# Reading a minibinder's interface, mutation by mutation

The starting design is a 71-residue minibinder that rests its second and third helices against a Sphingomonadales protein of the polyketide cyclase / dehydrase and lipid transport family.

Target sequence: MRFTAPFGLAMIGGAALAAAAPADAEVVSASAGAFEISRSITAPVTPDAAYGALGHVGRWWSSAHSYSGNAANMTLNLHAGGCFCEKLADGGSIEHMRVIAARPGRLLRLSGALGPLQAEAVAGVMSWTLTADPAGVRIVQTYSVSGHIRGGAGKIAPAVDQVMGEQLQRLADYLRAARTP

Starting binder: MTEEEVEKAEEELLEELEETKDMDDQQMAIMFFFYKHKKSSDDDDDGLGFGDEAYRRFLEVINEHRRKNFQ

Folding the sequences together gives this model.
């Protein structure tokens, strides 16, 4: 009679160290329940001006990635406890994220699960870190998510990276266009 | 994107949106649509990879669906 009882191989395969392959171009670390993404840009403005521009989120965020269809319905208050929120036409509202650290001209850190991740049992932390650069400012945007993601973190992480990269590029474009001599 | 590519992408987007059940499902479909079409572009990354006019047309499709189904 054949014995098919699983053995220590499952424990060896359970050493998920080999399963986390970094994505191209951006730091995307993905496991069964977590991913991390990171992107950066530079812009020809001061760190203080760039920090203030974060708070004008409705002027640079994509309306396609909004619940209301209009990014102008979004607000971001630049203090601990501040809301990154969106008003809906029916009088409803969405809290996208909440500010957990605010260092003017240096750091804005938010907690929350963005967009469709809001319906998943996950925790997320986003940061914008700003440093002076010879060309103006360097902004590093990071987003780290962990929890229960249907289909697994590896499937969704590249799409999240693309959306978040789009928003960072929109911020850069806004800063470049809003610059006055 | 060429005009033909935009028109085909609009039809695809509309079909994907018609299968969505709520606003979260719609956001998921939009995210994967943008990822699918951005990944297929070899152009510099000026944000979307399919230009301002194509973006506006896709947004109009999305917002029409939003008004009909979630407003």

On binder helix 2, Asp24 and Gln27 hydrogen-bond to the target loop around Tyr67, while Met31, Phe32 and Tyr35 cover the target helix around Ala159. Binder helix 3 follows that same loop, with Tyr55 bonding to the loop and to target Arg170.

All structures and outcomes here are computed predictions, not laboratory measurements. Each round mutates the reference, meaning the best binder so far.

## Helix 2 and its neighbours

Round 1: what does Met23Leu/Leu48Thr do?

Prediction: The pair is predicted to boost binding and becomes the reference. Leu23 lies against target Tyr67 as methionine did, while Thr48 gives up leucine's contact with target Glu166. Binder Arg66 moves its hydrogen bond from the backbone of target Ser66 to that of Ser68. These contacts do not clearly explain the gain.

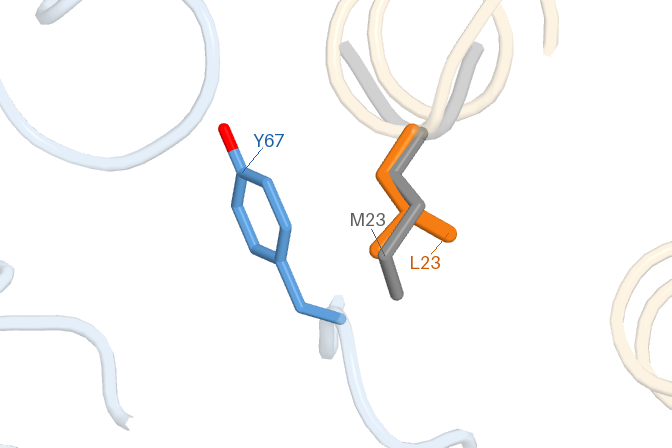
Met23Leu beside target Tyr67, with the old side chain gray, the new one orange and target residues blue. Here and below, any dashes link polar atoms that lie close in one sampled model; some don't hold up in repeat predictions, and the text doesn't count them.

Round 2: how does Tyr35Lys/Leu59Ile fare?

Prediction: It is expected to diminish binding sharply. Lys35 keeps target Pro158 and Ala159 but loses Gln162, and Ile59 keeps target Ala64 but loses Ser63. Either the missing ring or the altered branching could loosen the fit.

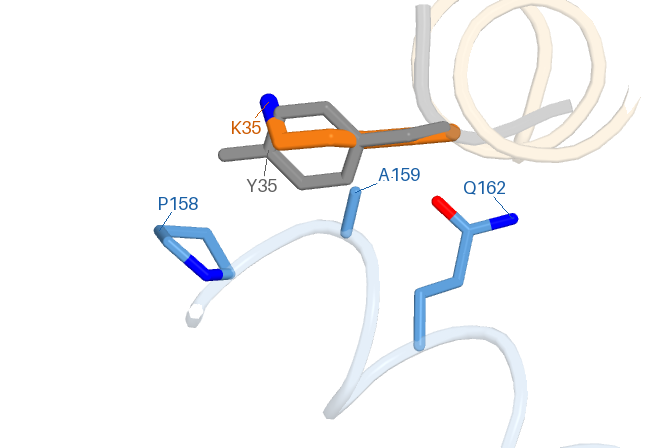
Tyr35Lys with target Pro158, Ala159 and Gln162.

Round 3: what about Leu23Glu/Phe32Met?

Prediction: Modelled binding diminishes. Glu23 still meets target Tyr67, but Met32 reaches only target Ala159, where phenylalanine also covered Ile156. A broad ring may suit this nonpolar patch better, though the new charge could also matter.

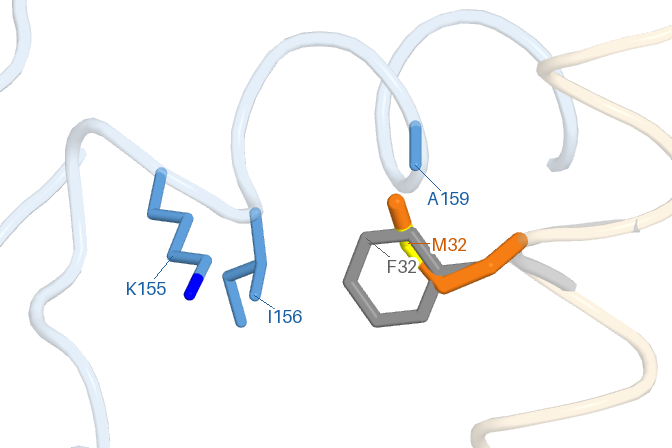
Phe32Met with target Lys155, Ile156 and Ala159.

Round 4: what follows from Asp24Gly/Gln27Asn?

Prediction: These mutations are predicted to diminish binding greatly. Glycine cannot make aspartate's hydrogen bond to target Tyr67. The shorter Asn27 still bonds to the backbone of target Ser66 but no longer reaches His65.

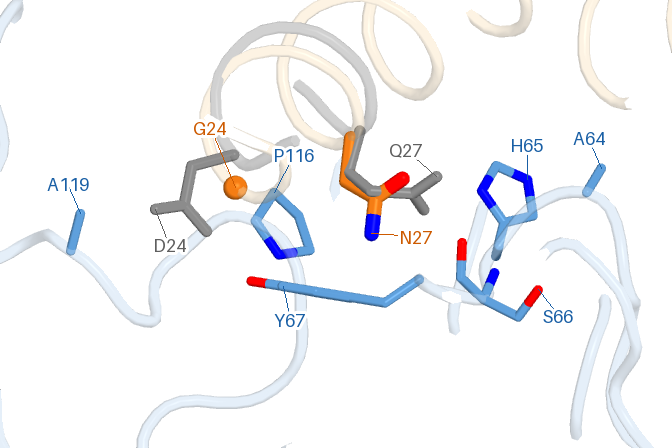
Asp24Gly/Gln27Asn near target His65, Ser66, Tyr67 and Pro116.

Round 5: how does the design respond to Met31Ser/Ile62Val?

Prediction: Computed binding diminishes steeply, and the binder shifts. Met31 lay among target Ile156, Ala159, Val160 and Val163, a hydrophobic surface that small, polar serine probably cannot fill. Val62 also loses a faint contact with target Ala64.

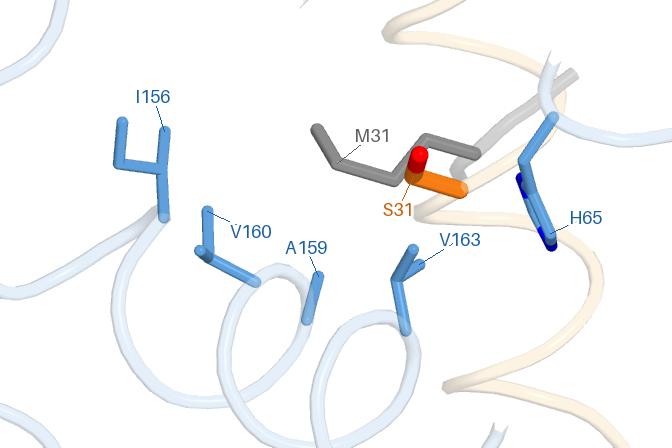
Met31Ser among target Ile156, Ala159, Val160 and Val163.

## Around the end of helix 2 and the binder's loop

Round 6: what does Tyr35Asp/Asp44Pro change?

Prediction: Binding is predicted to stay about level, so the reference stands. Asp35 keeps target Ala159 and Gln162 while losing Pro158, and position 44 has no lasting target contact either way. The ring at 35 appears dispensable in this pairing.

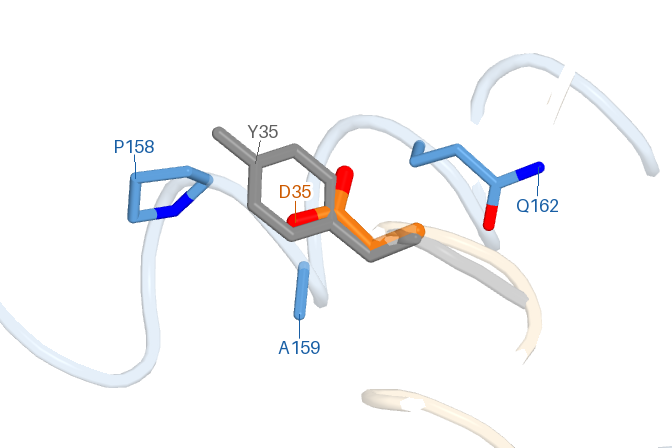
Tyr35Asp with target Pro158, Ala159 and Gln162.

Round 7: and Glu10Lys/Tyr35Asp?

Prediction: This pairing greatly diminishes predicted binding. Asp35 makes the same contacts as in round 6, and position 10, on helix 1, makes no steady ones. Lys10 might disturb the binder itself, or Pro44 might have compensated earlier; the contacts do not settle it.

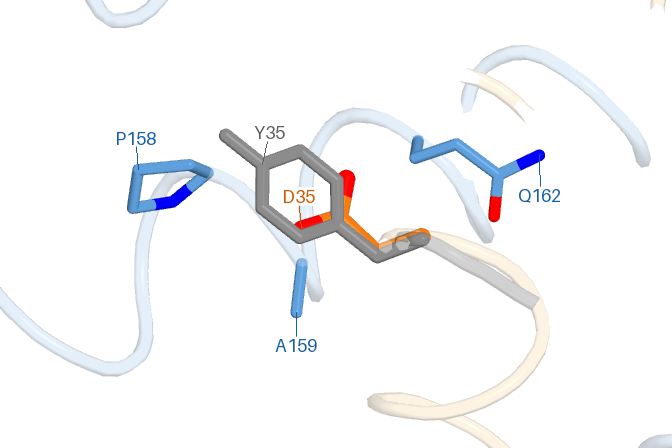
Tyr35Asp facing target Pro158, Ala159 and Gln162.

Round 8: what comes of Ser40Lys/Asp45Thr?

Prediction: Expected binding is essentially unchanged, and neither mutation is kept. Neither position held the target before, and now Thr45 merely grazes target Asp173.

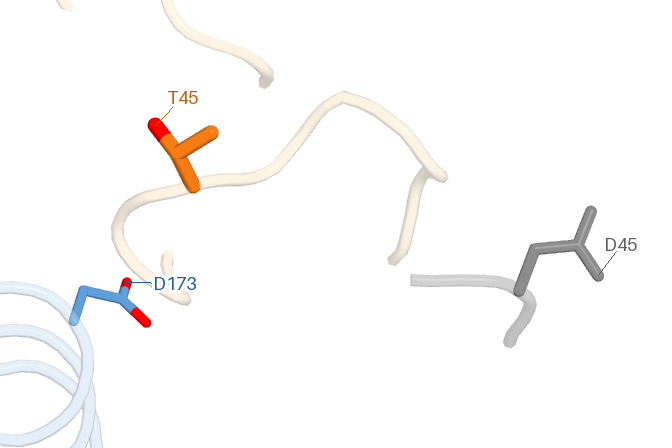
Asp45Thr near target Asp173, with the old binder laid onto the new pose.

## Between the target's loop and helix

Round 9: how does Asp24Leu/Phe34Ser fare?

Prediction: It is predicted to diminish binding severely, and the binder cannot be placed reliably. In the reference, Asp24 bonds to target Tyr67 and Phe34 rests on target Ala64 and His65. Losing either interaction could contribute.

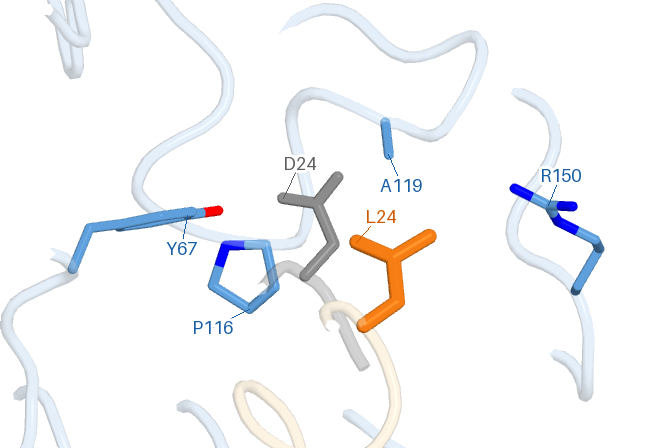
Asp24Leu laid onto the reference pose, near target Tyr67, Pro116, Ala119 and Arg150.

Round 10: what does Phe32Asp/Tyr55Leu do?

Prediction: Modelled binding is greatly diminished, and the binder moves. Asp32 leaves target Ile156 and Ala159, plausibly because charge suits them poorly. Leu55 has no polar side chain to replace tyrosine's hydrogen bonds to target Ser62, Arg170 and the backbone of Ser63 and Ala64.

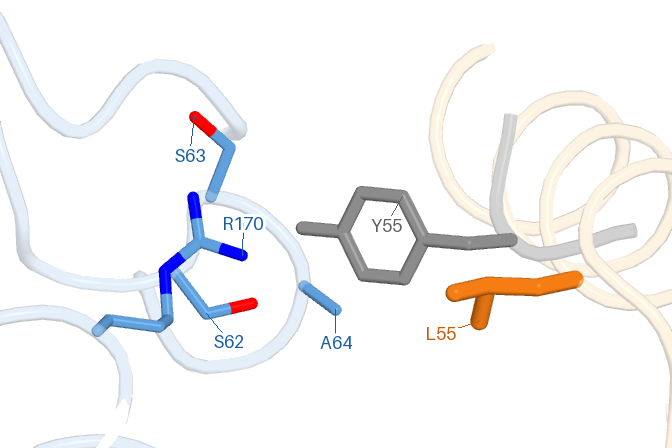
Tyr55Leu with target Ser62, Ser63, Ala64 and Arg170.

Round 11: what about Gly47Thr/Asn63Gln?

Prediction: Together they are predicted to boost binding, and both enter the reference. Thr47 rests against target Glu166 and Gln169, where glycine offered no side chain. Gln63 preserves the hydrogen bond to the backbone of target Gly69 and also nestles against it. Extra reach at either position may help.

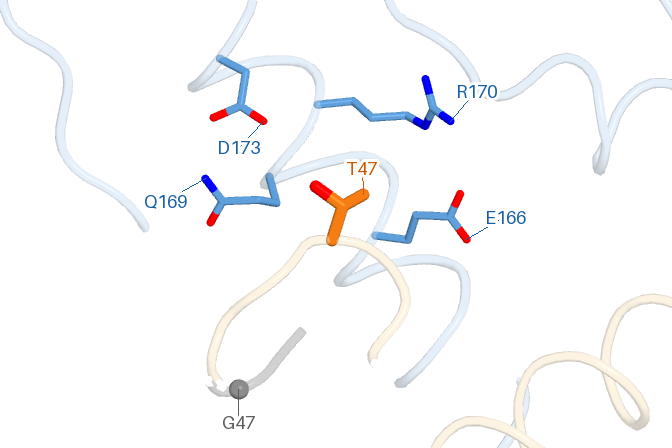
Gly47Thr near target Glu166 and Gln169, with the old binder laid onto the new pose.

## Along the target's Ser62 to Gly69 loop

Round 12: what follows from Asp24Leu/Gln27Asn?

Prediction: Against the new reference, computed binding diminishes sharply. Leu24 touches target Tyr67, Gln118 and Ala119 but cannot hydrogen-bond to the tyrosine. Asn27 keeps the bond to the backbone of target Ser66 and loses that to Ala64. Nonpolar contact seems a poor substitute here.

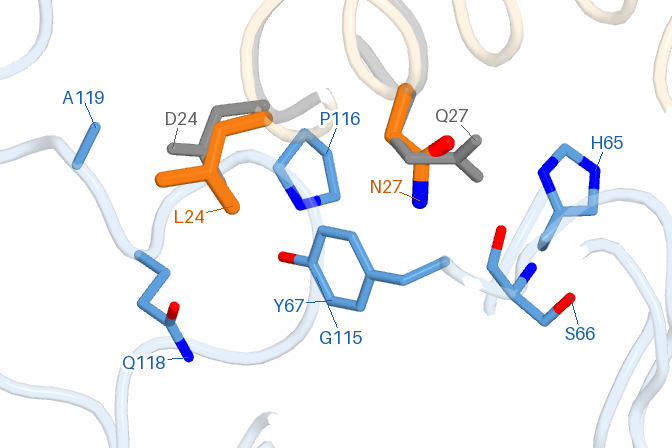
Asp24Leu/Gln27Asn near target Ser66, Tyr67, Gln118 and Ala119.

Round 13: how does Glu11Lys/Ile30Thr fare?

Prediction: It is expected to diminish binding greatly, leaving no dependable bound arrangement. In the reference, Glu11 has no stable target contact and Ile30 only brushes target Ala64 and His65, so direct contacts explain little.

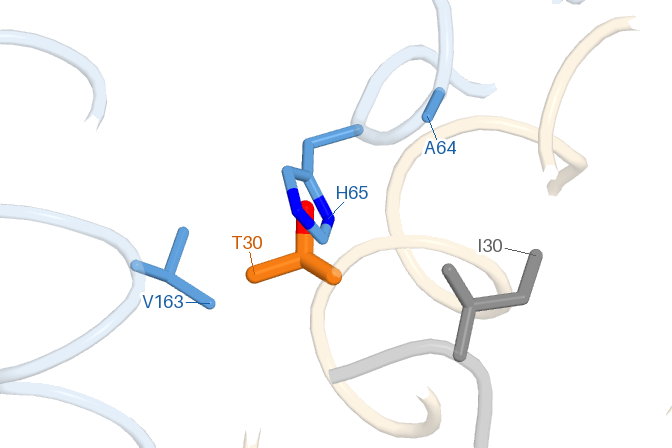
Ile30Thr laid onto the reference pose, near target Ala64, His65 and Val163.

Round 14: and Ile30Thr/His37Ala?

Prediction: Predicted binding again diminishes severely, with the binder's placement uncertain. His37 has no lasting target contact to lose. Suspicion falls on the shared Ile30Thr, which may remove hydrophobic support within the binder, but it is never tested alone.

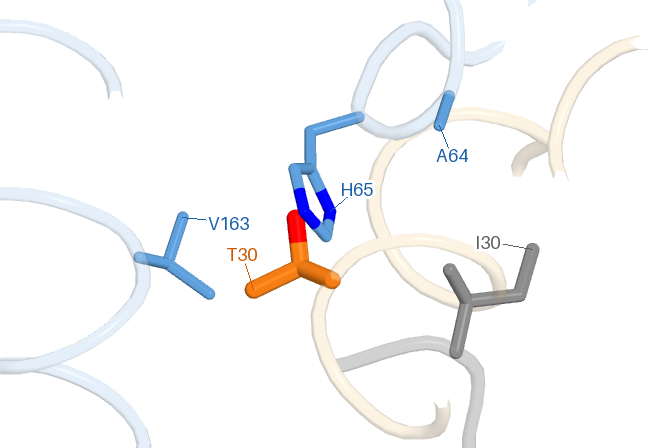
Ile30Thr beside target Ala64, His65 and Val163, with this variant laid onto the reference pose.

Round 15: what does Phe32Leu/Gln63Ile change?

Prediction: The pair is predicted to diminish binding steeply. Leu32 loses target Ile156 and only skims Ala159, while Ile63 forfeits the hydrogen bond to target Gly69. As in round 3, a hydrophobic replacement covers less than the ring did.

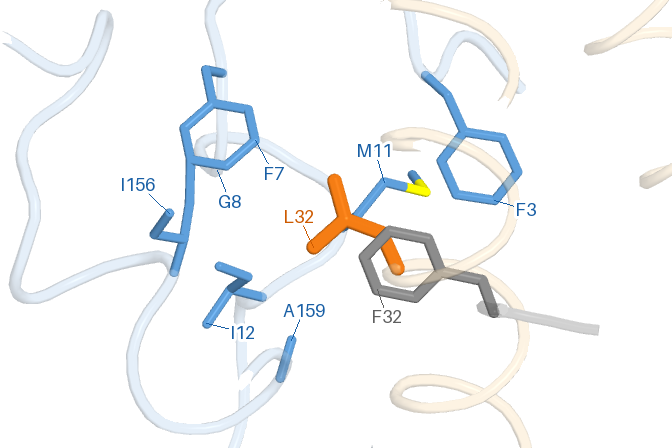
Phe32Leu with target residues including Ile156 and Ala159.

Round 16: what comes of Asp24Ser/Gln27Trp?

Prediction: Expected binding is greatly diminished. Trp27 spreads across the target loop and reaches target His96 and Gly115, but lacks glutamine's bonds to the target backbone. Ser24 loses the bond to target Tyr67. Wider coverage apparently does not repay those losses.

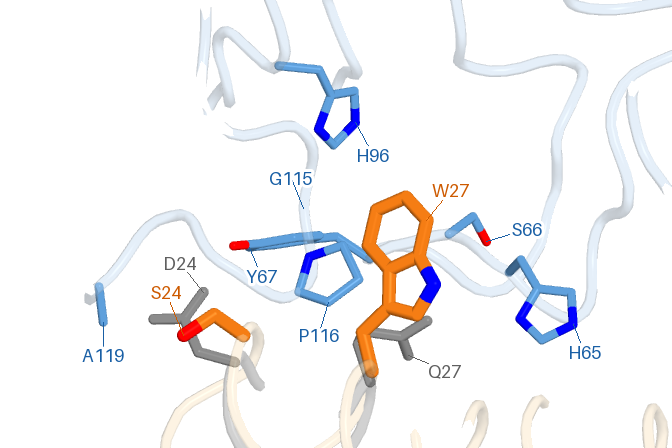
Asp24Ser/Gln27Trp among target His65, Tyr67, His96 and Pro116.

Round 17: how does the design respond to Leu59Gln/Ile62Trp?

Prediction: Modelled binding diminishes sharply. Gln59 loses target Ser63, while Trp62 keeps target Ala64 and adds Gly69. Binder Tyr55 loses its bonds to the backbone of target Ser63 and Ala64, suggesting that added polarity or bulk unsettles helix 3.

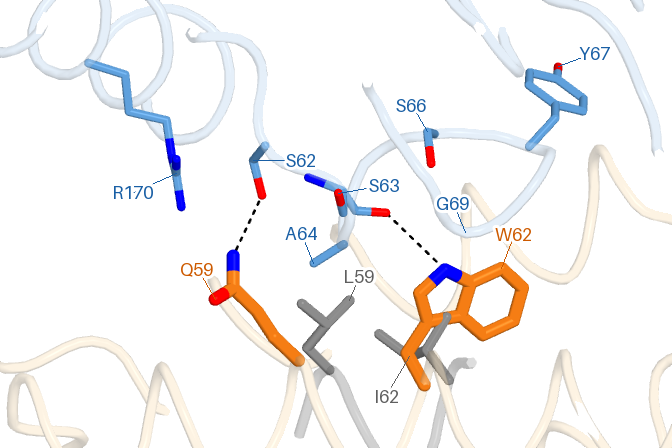
Leu59Gln/Ile62Trp near target Ser63, Ala64 and Gly69.

## The whole interface

The best design comes from round 11 and carries Met23Leu/Gly47Thr/Leu48Thr/Asn63Gln. It is predicted to bind far better than the starting design, with a confidently modelled interface.

Final binder: MTEEEVEKAEEELLEELEETKDLDDQQMAIMFFFYKHKKSSDDDDDTTGFGDEAYRRFLEVIQEHRRKNFQ

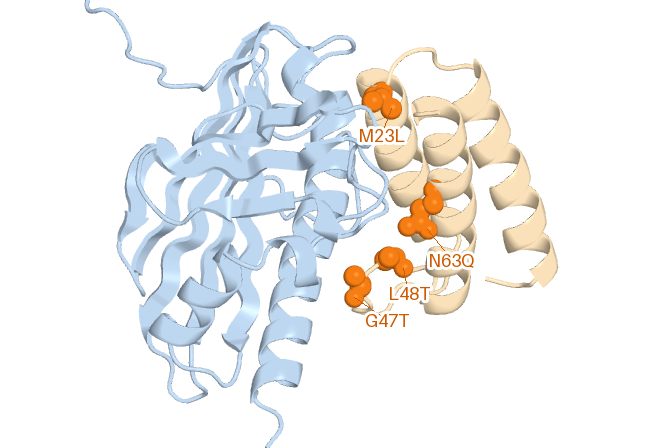
The final complex, with the target pale blue, the binder pale orange and side chains that differ from the start as orange spheres.

Because mutations come in pairs, preferences at single positions are inferences. Against the target loop, the predictions favor well-placed hydrogen bonds from binder Asp24, Gln27, Tyr55 and Gln63, with nonpolar support from Leu23, Phe34, Leu59 and Ile62. Against the target helix, they favor a long hydrophobic side chain at binder position 31, an aromatic ring at 32 and threonine at 47.

Binder positions 40, 44 and 45 appear tolerant, while the effect of changing 35 depends on the pairing. The predictions argue against small or charged residues on the hydrophobic patch, against trading hydrogen bonds for bulk, and against making binder Ile30 polar, however lightly it touches the target.